# Reading a Minibinder Interface, One Mutation at a Time

The target is a DUF3106 domain-containing protein from Alteromonadales, and the binder is a 67-residue minibinder.

Target sequence: MKIKTLLTSSLLAISLTASLTVSANQVAGANKTNPLAIPLQAHTAKDMWESFFNQCWSYDFVEKEELESSLTAWQKRNANRWQVYWLLLEQAADQNEAFNASYTKFKKQSLARAQQQAKSQHAKFDEAGKKQLCDKLVVMLNDPRSDLPEDTTKKTQKKNQEGVAVIGK

Starting binder sequence: EDDEEEEEEFEVILDSYFKDGPDLVVIYFFKYFFIRIFKRFDPDVDEDVLEELKEEFEEELEEIEEE

Structure prediction before any mutation:
């Protein structure tokens, strides 16, 4: 009944070739995953964390120094990984107009959705509840479990994170 | 294990929708982002809260698919 991970991954890689056309990375046909899937997920995650931060930043009852410090820590931990992913996405967009069109819509929708989600989630609570959400955000941003997803689908394993060197020239 | 299923589902969603419906991709990614965050950071979260969140995303997805 349940699809095994390996079988599902193989089917996805085949489909990805037809979807992105610009990605010559799939010429070998053995690529089981979309090389932009993790970068796109990371983009969404970054938009969410920063949008929840901005929602909390708008309040006068929040400990601003602690909140700002938590986002700074998160950004510092994730700067190199995000730079790698951002370059991959921008290069793919430069190389293919169809991808660029979809990616432009994705970026706009991801940010708008993140902002709307942060606003609507906070709207469910009074001031005390809003403050509690912001206190939780501080804890999460300081916790490495909130870090951007690691690219483990490309056999990167525990390879030293030389992402910029791998992607940039 | 749960992360593996999410990863596989993300790739299916991307293959199926990114070209023509990047807004659908965004909604799916946000759904799994929130479920993952609740499971990782609040293991005592009420299952009814998680189910309500899932229903909200599924309702939104159905509305978009009907356009």
């Amino acid at each position: 009944m349940k699809i095994k991970t390996l079988l599902t991954s193989s089917l996805l890689a085949i489909s990805l070739t037809a979807s992105l056309t610009v990605s010559a990375n799939q010429v070998a046909g053995a690529n089981k995953t979309n090389p932009l899937a993790i970068p796109l997920q990371a983009h969404t995650a970054k938009d969410m964390w920063e949008s929840f931060f901005n929602q909390c930043w708008s309040y006068d009852f929040v400990e601003k120094e602690e909140l700002e410090s938590s986002l700074t820590a998160w950004q510092k931990r994730n700067a190199n990984r995000w730079q790698v992913y951002w370059l991959l996405l921008e290069q793919a967009a430069d190389q293919n107009e169809a991808f660029n069109a979809s990616y432009t819509k994705f970026k706009k929708q991801s940010l708008a959705r993140a902002q709307q989600q942060a606003k609507s989630q906070h709207a469910k609570f009074d001031e005390a509840g809003k403050k509690q959400l912001c206190d939780k955000l501080v804890v999460m941003l300081n916790d490495p479990r909130s870090d951007l997803p690691e690219d483990t689908t490309k056999k990167t394993q525990k390879k030293n994170q030389e992402g910029v060197a791998v992607i940039g020239k | 294990e749960d992360d593996e299923e999410e990863e596989e589902e993300f790739e299916v969603i991307l293959d199926s929708y990114f070209k023509d419906g990047p807004d659908l991709v965004v909604i799916y990614f946000f759904k799994y982002f929130f479920i993952r965050i609740f499971k990782r950071f609040d293991p005592d979260v009420d299952e009814d809260v998680l189910e309500e969140l899932k229903e909200e995303f599924e309702e939104e997805l159905e509305e978009i698919e009907e356009e």

Structures and outcomes alike are computed, not measured: each effect reported here rests on how a structure prediction model scores the interface, and whether any of these designs really binds is unknown.

## E5D/V26F

With respect to the target, is the E5D/V26F variant, with one mutation in binder helix 1 and one in helix 2, predicted to improve on the starting design?

No, it is a predicted step backward, so the starting design stays the working design. Binder V26 sits against the target's F106, Q109, S110 and R113, while E5 has no steady partner. With F26 in place, the model no longer settles on a confident placement. Perhaps the larger ring is too bulky for this spot, though the two mutations aren't separated.

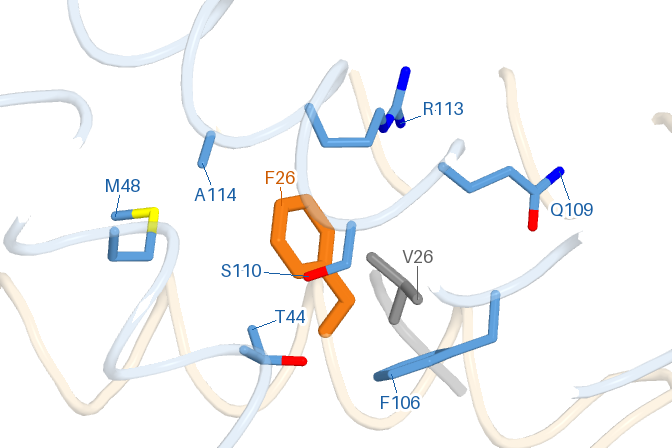
Close-up of V26F, with the old side chain in gray, the new one in orange and the target's T44, M48, F106, Q109, S110, R113 and A114 in blue. These views use one predicted model apiece and draw its polar contacts as dashes; the text counts only contacts that most of the models share.

## F41A/D42S

Where does the F41A/D42S variant, changed at the end of helix 2 and in the loop after it, stand relative to the working design in predicted binding?

Behind it, so neither mutation is kept. Binder F41 lies against the target's M140, D143 and R145, and D42 has only a glancing contact with K136. The variant has no reliable modelled pose. Alanine is much smaller than phenylalanine, so lost contact area is a likely cause, but D42S may contribute.

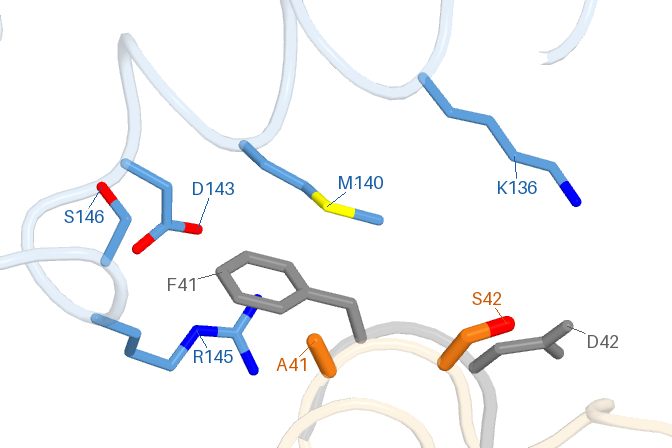
Close-up of F41A/D42S, laid onto the earlier design's pose, with the target's K136, M140, D143, R145 and S146.

## E8Q/F18Y

Does E8Q/F18Y, a pair of helix 1 mutations, improve predicted binding to the target?

No, it is predicted to make binding worse, and the working design is unchanged. Binder F18 nestles among the target's L40, F99, S102, Y103 and F106; E8 touches nothing steadily. The model loses confidence in where the variant sits. Tyrosine brings a polar hydroxyl to a mostly greasy pocket, which may be the problem.

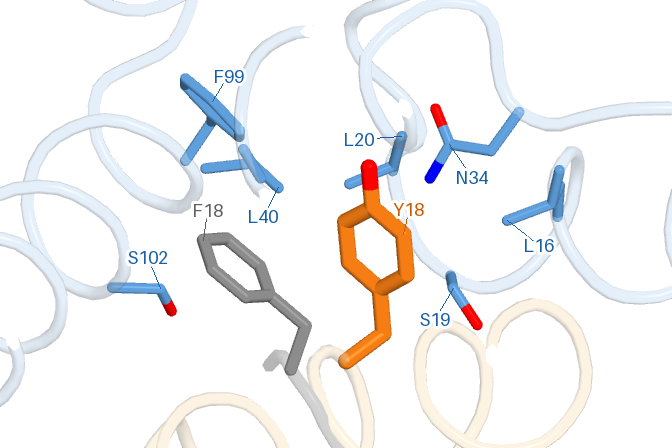
Close-up of F18Y, laid onto the earlier design's pose, with the target's L16, S19, L20, N34, L40, F99 and S102.

## F30Y/R40D

In the computational model, does F30Y/R40D, with both mutations in helix 2, tighten or loosen the complex?

It loosens the modelled complex, and both mutations are dropped. Binder F30 rests on the target's T44, M48, R113 and A114. Binder R40 makes a backbone hydrogen bond to R145, and its side chain makes another to that residue's backbone. No dependable pose remains to show what replaces these. The shorter, acidic D40 probably can't replace the arginine side chain's bond, but F30Y could matter as much.

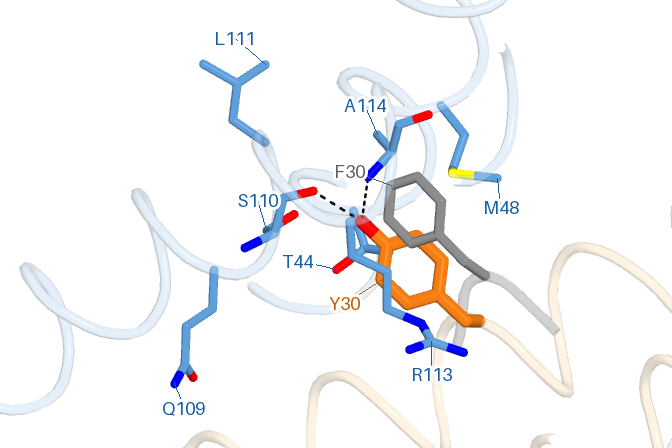
Close-up of F30Y, with the target's T44, M48, Q109, S110, L111, R113 and A114.

## E7L/F10N

Does E7L/F10N, again in helix 1, make the binder bind the target better, as far as the model can tell?

No, predicted binding stays about the same, and the variant isn't carried forward. Binder E7 only grazes the target's T152, whereas L7 settles on I38. Meanwhile F10 gives up its packing on Q41, and N10 merely brushes it. The pose also shifts, and binder D15 gains a hydrogen bond to N34. A greasy contact gained at one position may offset one lost at the other.

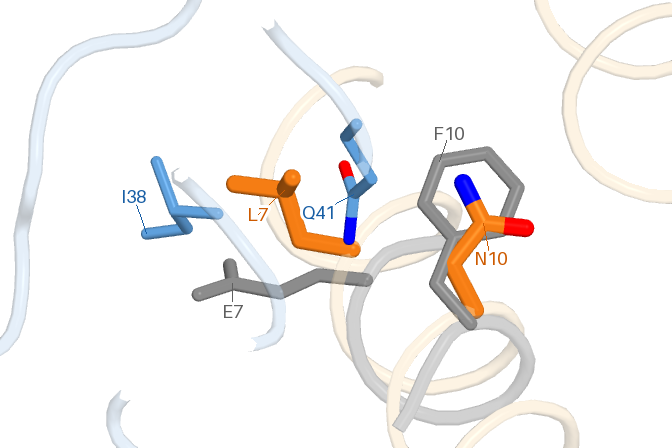
Close-up of E7L/F10N, with the old binder laid onto the new pose and the target's I38 and Q41.

## V26F/D42N

Consider V26F/D42N, which pairs a helix 2 mutation with one in the loop. Does it raise, lower or preserve predicted binding?

It lowers it, and the working design stands. Binder V26 again starts against the target's F106, Q109, S110 and R113, with D42 just reaching K136. The variant yields no trustworthy pose. The bulk of F26 is again a plausible cause, although N42 also removes a negative charge near the target's lysine.

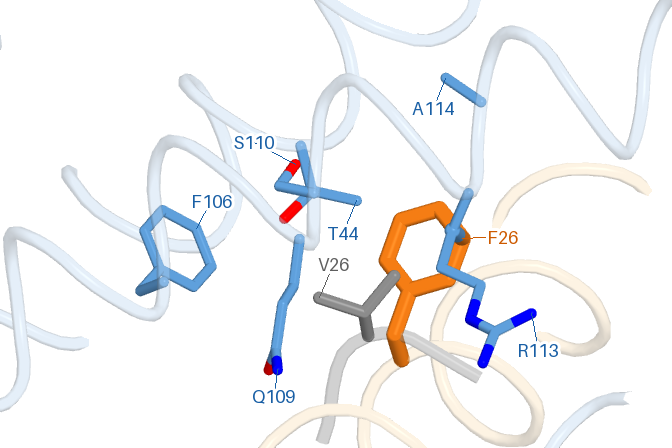
Close-up of V26F, with the target's T44, F106, Q109, S110, R113 and A114.

## V26A/F29I

Is the V26A/F29I variant, which trims two helix 2 side chains, predicted to be an improvement on the working design?

No, it is a predicted step backward, and it is set aside. Besides the V26 contacts, the round puts at risk those of binder F29, which lies on the target's L40, Q41, T44 and F106. The model can't place the variant with confidence. Both replacements are smaller, so the interface may be left underfilled; which one matters more is unknown.

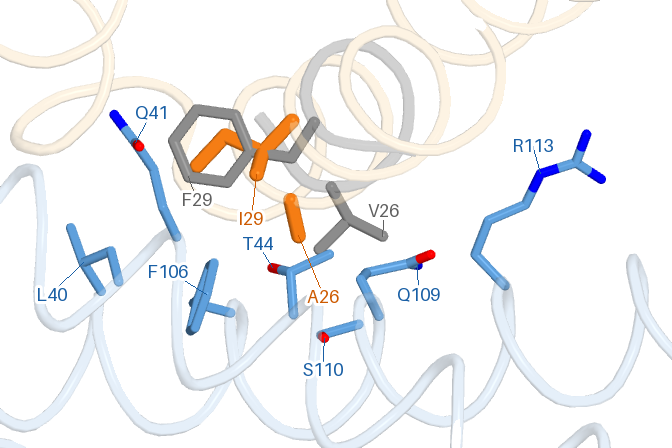
Close-up of V26A/F29I, with the target's L40, Q41, T44, F106, Q109, S110 and R113.

## E5K/F18I

Where does the E5K/F18I variant, with two helix 1 mutations, stand in predicted binding against the working design?

Behind it, so the working design keeps both original residues. Binder E5 has no steady contact to lose, but F18 has its pocket of L40, F99, S102, Y103 and F106 on the target. The variant's pose is too uncertain to read. Isoleucine stays greasy but lacks the aromatic ring, which suggests that greasiness alone may not be enough here.

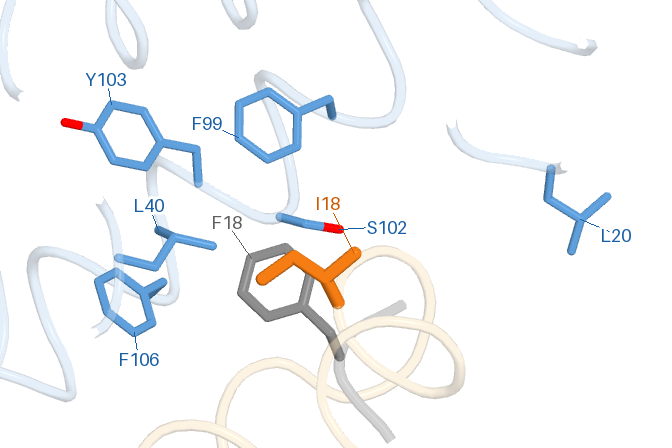
Close-up of F18I, with the target's L20, L40, F99, S102, Y103 and F106.

## E11K/F18L

Does E11K/F18L, also in helix 1, improve predicted binding to the target?

No, the model expects weaker binding, and neither mutation is kept. Binder E11 lightly touches the target's K32, T33, N34 and A37, while F18 fills the same pocket as before. Again there is no confident pose to compare. K11 would put a positive charge near the target's K32, a likely source of repulsion, but F18L also removes a ring.

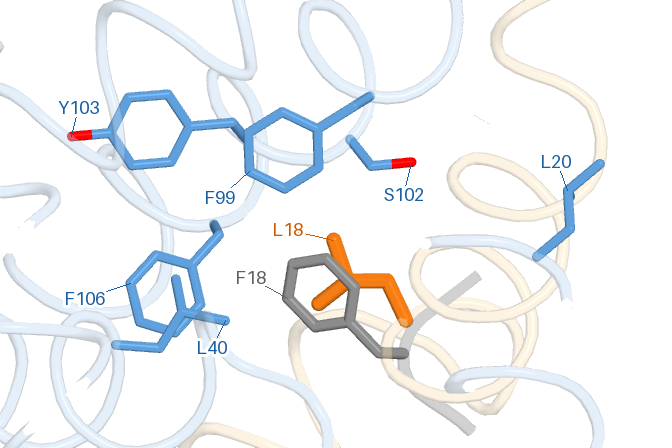
Close-up of F18L, with the target's L20, L40, F99, S102, Y103 and F106.

## F10M/E59K

In the computational model, does F10M/E59K, one mutation in helix 1 and one in helix 3, tighten or loosen the complex?

It tightens the modelled complex, and both mutations go into the working design. M10 still packs on the target's Q41, as F10 did, and residue 59 has no steady contact before or after. As the pose shifts, binder E7 gains a hydrogen bond to Q41, and D15 gains one to N34. Those added polar contacts may account for the gain, but the round can't say which mutation brings them.

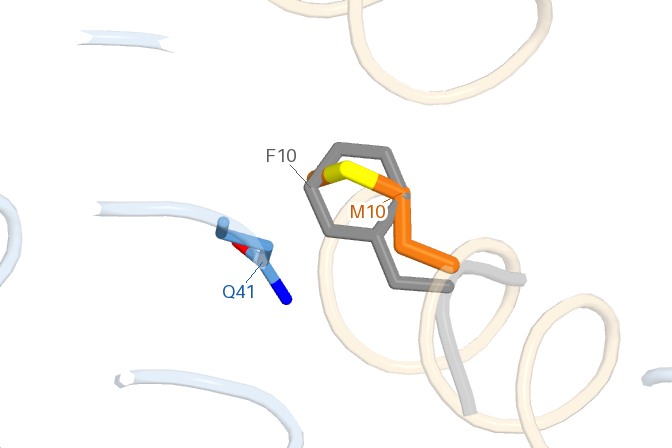
Close-up of F10M, with the old binder laid onto the new pose and the target's Q41.

## L14E/Y32A

Does adding L14E/Y32A, in helices 1 and 2, make the binder bind the target better in the model?

No, it is predicted to bind worse, so L14 and Y32 stay. Binder L14 packs on the target's N34, A37 and L40; E14 lies against A98 instead. Y32 has no steady contact either way. The shifted pose gains a contact from Y17 to N34 and a backbone hydrogen bond from D23 to Q109, but loses hydrogen bonds from E7 to Q41, D15 to N34 and the F18 backbone to S102. A charged side chain probably suits L14's greasy surroundings poorly.

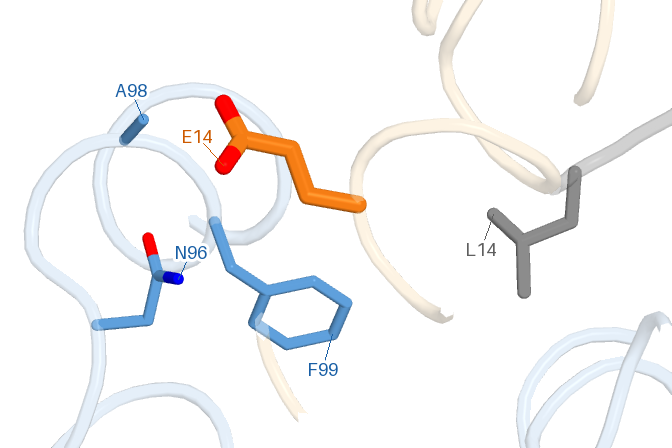
Close-up of L14E, with the old binder laid onto the new pose and the target's N96, A98 and F99.

## M10R/F18Y

Consider M10R/F18Y in helix 1. Does it raise, lower or preserve predicted binding?

It lowers it by a large margin, and the working design keeps M10 and F18. Binder M10 packs on the target's Q41. F18 fills its pocket and also makes a backbone hydrogen bond to S102. The model finds no convincing pose for the variant. Both mutations add polarity where the binder had greasy side chains, a plausible reason, but their shares can't be told apart.

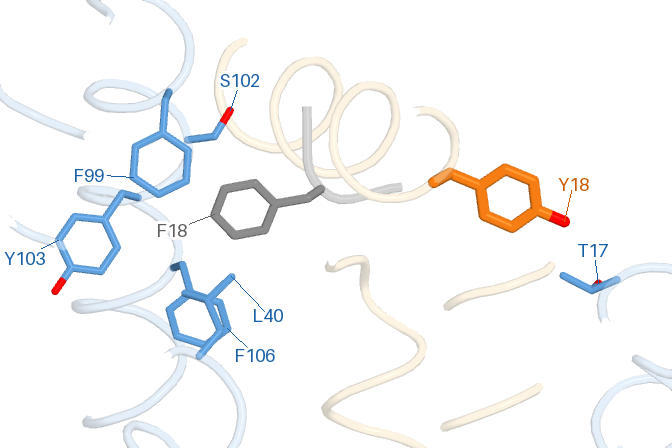
Close-up of F18Y, laid onto the earlier design's pose, with the target's T17, L40, F99, S102, Y103 and F106.

## V12Y/K19L

Is the V12Y/K19L variant, with two more helix 1 mutations, predicted to be an improvement on the working design?

Yes, it is a predicted improvement, and both mutations are carried forward. The backbone of binder residue 19 keeps its hydrogen bond to the target's S102, and the new L19 side chain also packs on A98. Residue 12 has no steady target contact as V or Y. A greasy side chain meeting an alanine is a reasonable explanation, though V12Y can't be ruled out as a contributor.

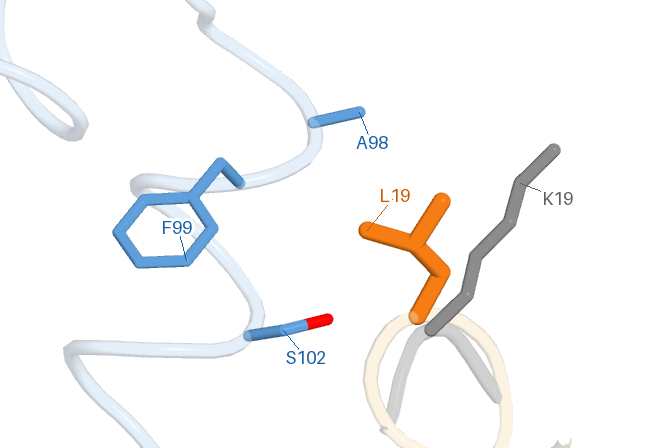
Close-up of K19L, with the target's A98, F99 and S102.

## F34H/D42S

Where does the F34H/D42S variant, in helix 2 and the following loop, stand in predicted binding against the working design?

Far behind it, so F34 and D42 remain. Binder F34 packs on the target's M48, F52 and Q117, while D42 has no steady contact in this working design. The variant has no confident pose. Histidine keeps an aromatic ring but is more polar, which may suit the neighboring M48 and F52 poorly.

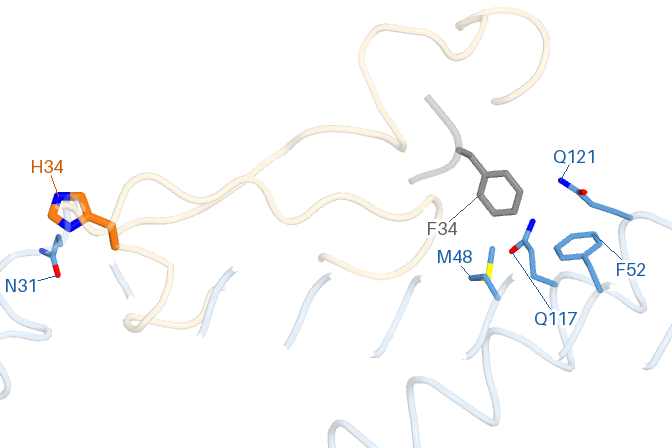
Close-up of F34H, laid onto the earlier design's pose, with the target's N31, M48, F52, Q117 and Q121.

## I27W/F41N

Does I27W/F41N, with both mutations in helix 2, improve predicted binding to the target?

No, it is predicted to make binding much worse, and the working design is unchanged. Binder I27 rests on the target's R113, and F41 on M140, D143, R145 and S146. The variant can't be placed reliably. N41 is smaller and more polar than phenylalanine, so it likely gives up greasy contact, but the bulky W27 may also do harm.

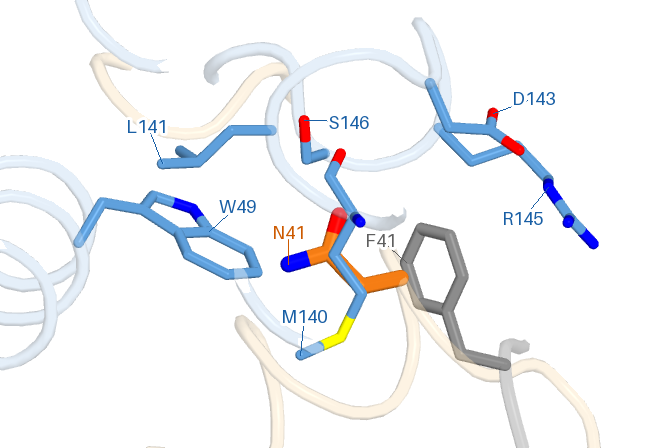
Close-up of F41N, laid onto the earlier design's pose, with the target's W49, M140, L141, D143, R145 and S146.

## I27V/R40E

In the computational model, does I27V/R40E, again in helix 2, tighten or loosen the complex?

It loosens the modelled complex, and both mutations are left out. V27 only skims the target's R113, where I27 packs. E40 keeps the backbone hydrogen bond to R145 and adds a salt bridge with it, but the arginine side chain's bond to the R145 backbone is gone. The pose shifts, and binder F30 loses its contact with S110. These small losses may outweigh the new salt bridge.

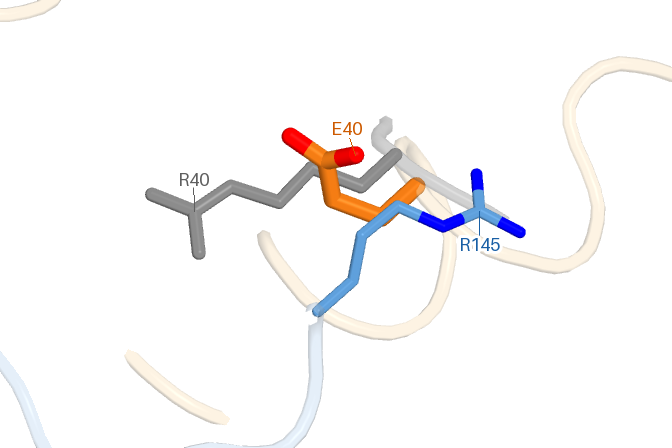
Close-up of R40E, with the old binder laid onto the new pose and the target's R145.

## E7Q/E60K

Does adding E7Q/E60K, in helices 1 and 3, make the binder bind the target better in the model?

Yes, predicted binding goes up by a large margin, and both mutations join the working design. Q7 swaps E7's hydrogen bond to the target's Q41 for light touches on I38 and Q41. K60 gives up E60's salt bridge with R113 and hydrogen bonds to Q117. As the pose shifts, binder D23 forms its own salt bridge with R113, so that charge stays paired. The contacts alone don't explain so large a gain.

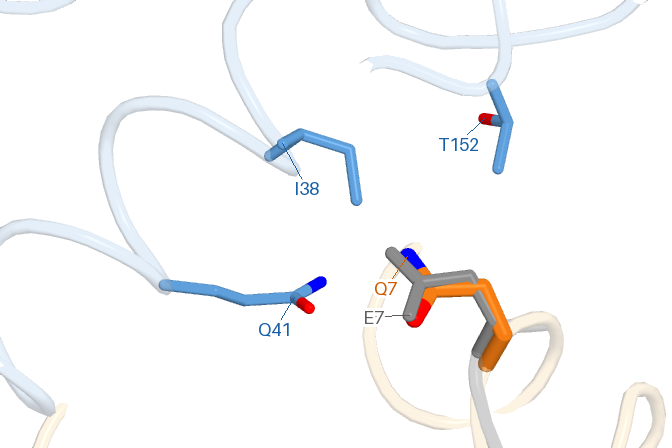
Close-up of E7Q, with the target's I38, Q41 and T152.

The last working design is the best of the run, predicted to be far better than the start. It carries E7Q, F10M, V12Y, K19L, E59K and E60K.

Final binder sequence: EDDEEEQEEMEYILDSYFLDGPDLVVIYFFKYFFIRIFKRFDPDVDEDVLEELKEEFEKKLEEIEEE

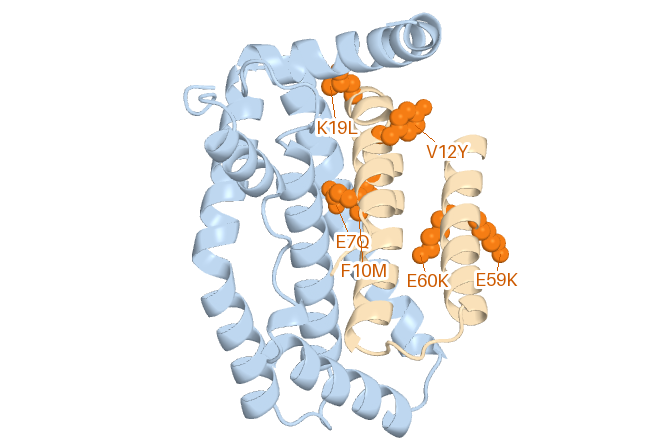
The whole final complex, with the target in pale blue, the binder in pale orange and the side chains that differ from the start as orange spheres.

## What this target wants from a binder

The predictions favor a greasy face built from two binder helices. In helix 1, L14, F18 and L19 line the target's N34, A37, L40, A98, F99 and F106. In helix 2, V26, F29, F30, F33, F34, I37 and F41 run from F106 past T44, M48 and W49 to M140. F33 and I37 are never mutated, so their importance is inferred from contacts alone.

Position 18 favors phenylalanine: Y, I and L all come with losses. Position 26 favors valine's middling size, since F and A both do worse. Position 41 favors a large greasy side chain over A or N. At position 10, methionine fits best, asparagine is tolerated alongside E7L, and arginine arrives with a large loss. Each of these mutations has a partner, so these are leanings, not proofs.

Polar partners matter at the edges: D15 for the target's N34, D23 for R113, K60 for Q117, and R40 for the backbone of R145. Acids at position 40 do worse, even when one forms a salt bridge.

What to avoid, on these predictions, is charge at position 14, added polarity at 18 or 34, and a positive charge at 11 near the target's K32, though that last mutation is tried only beside F18L.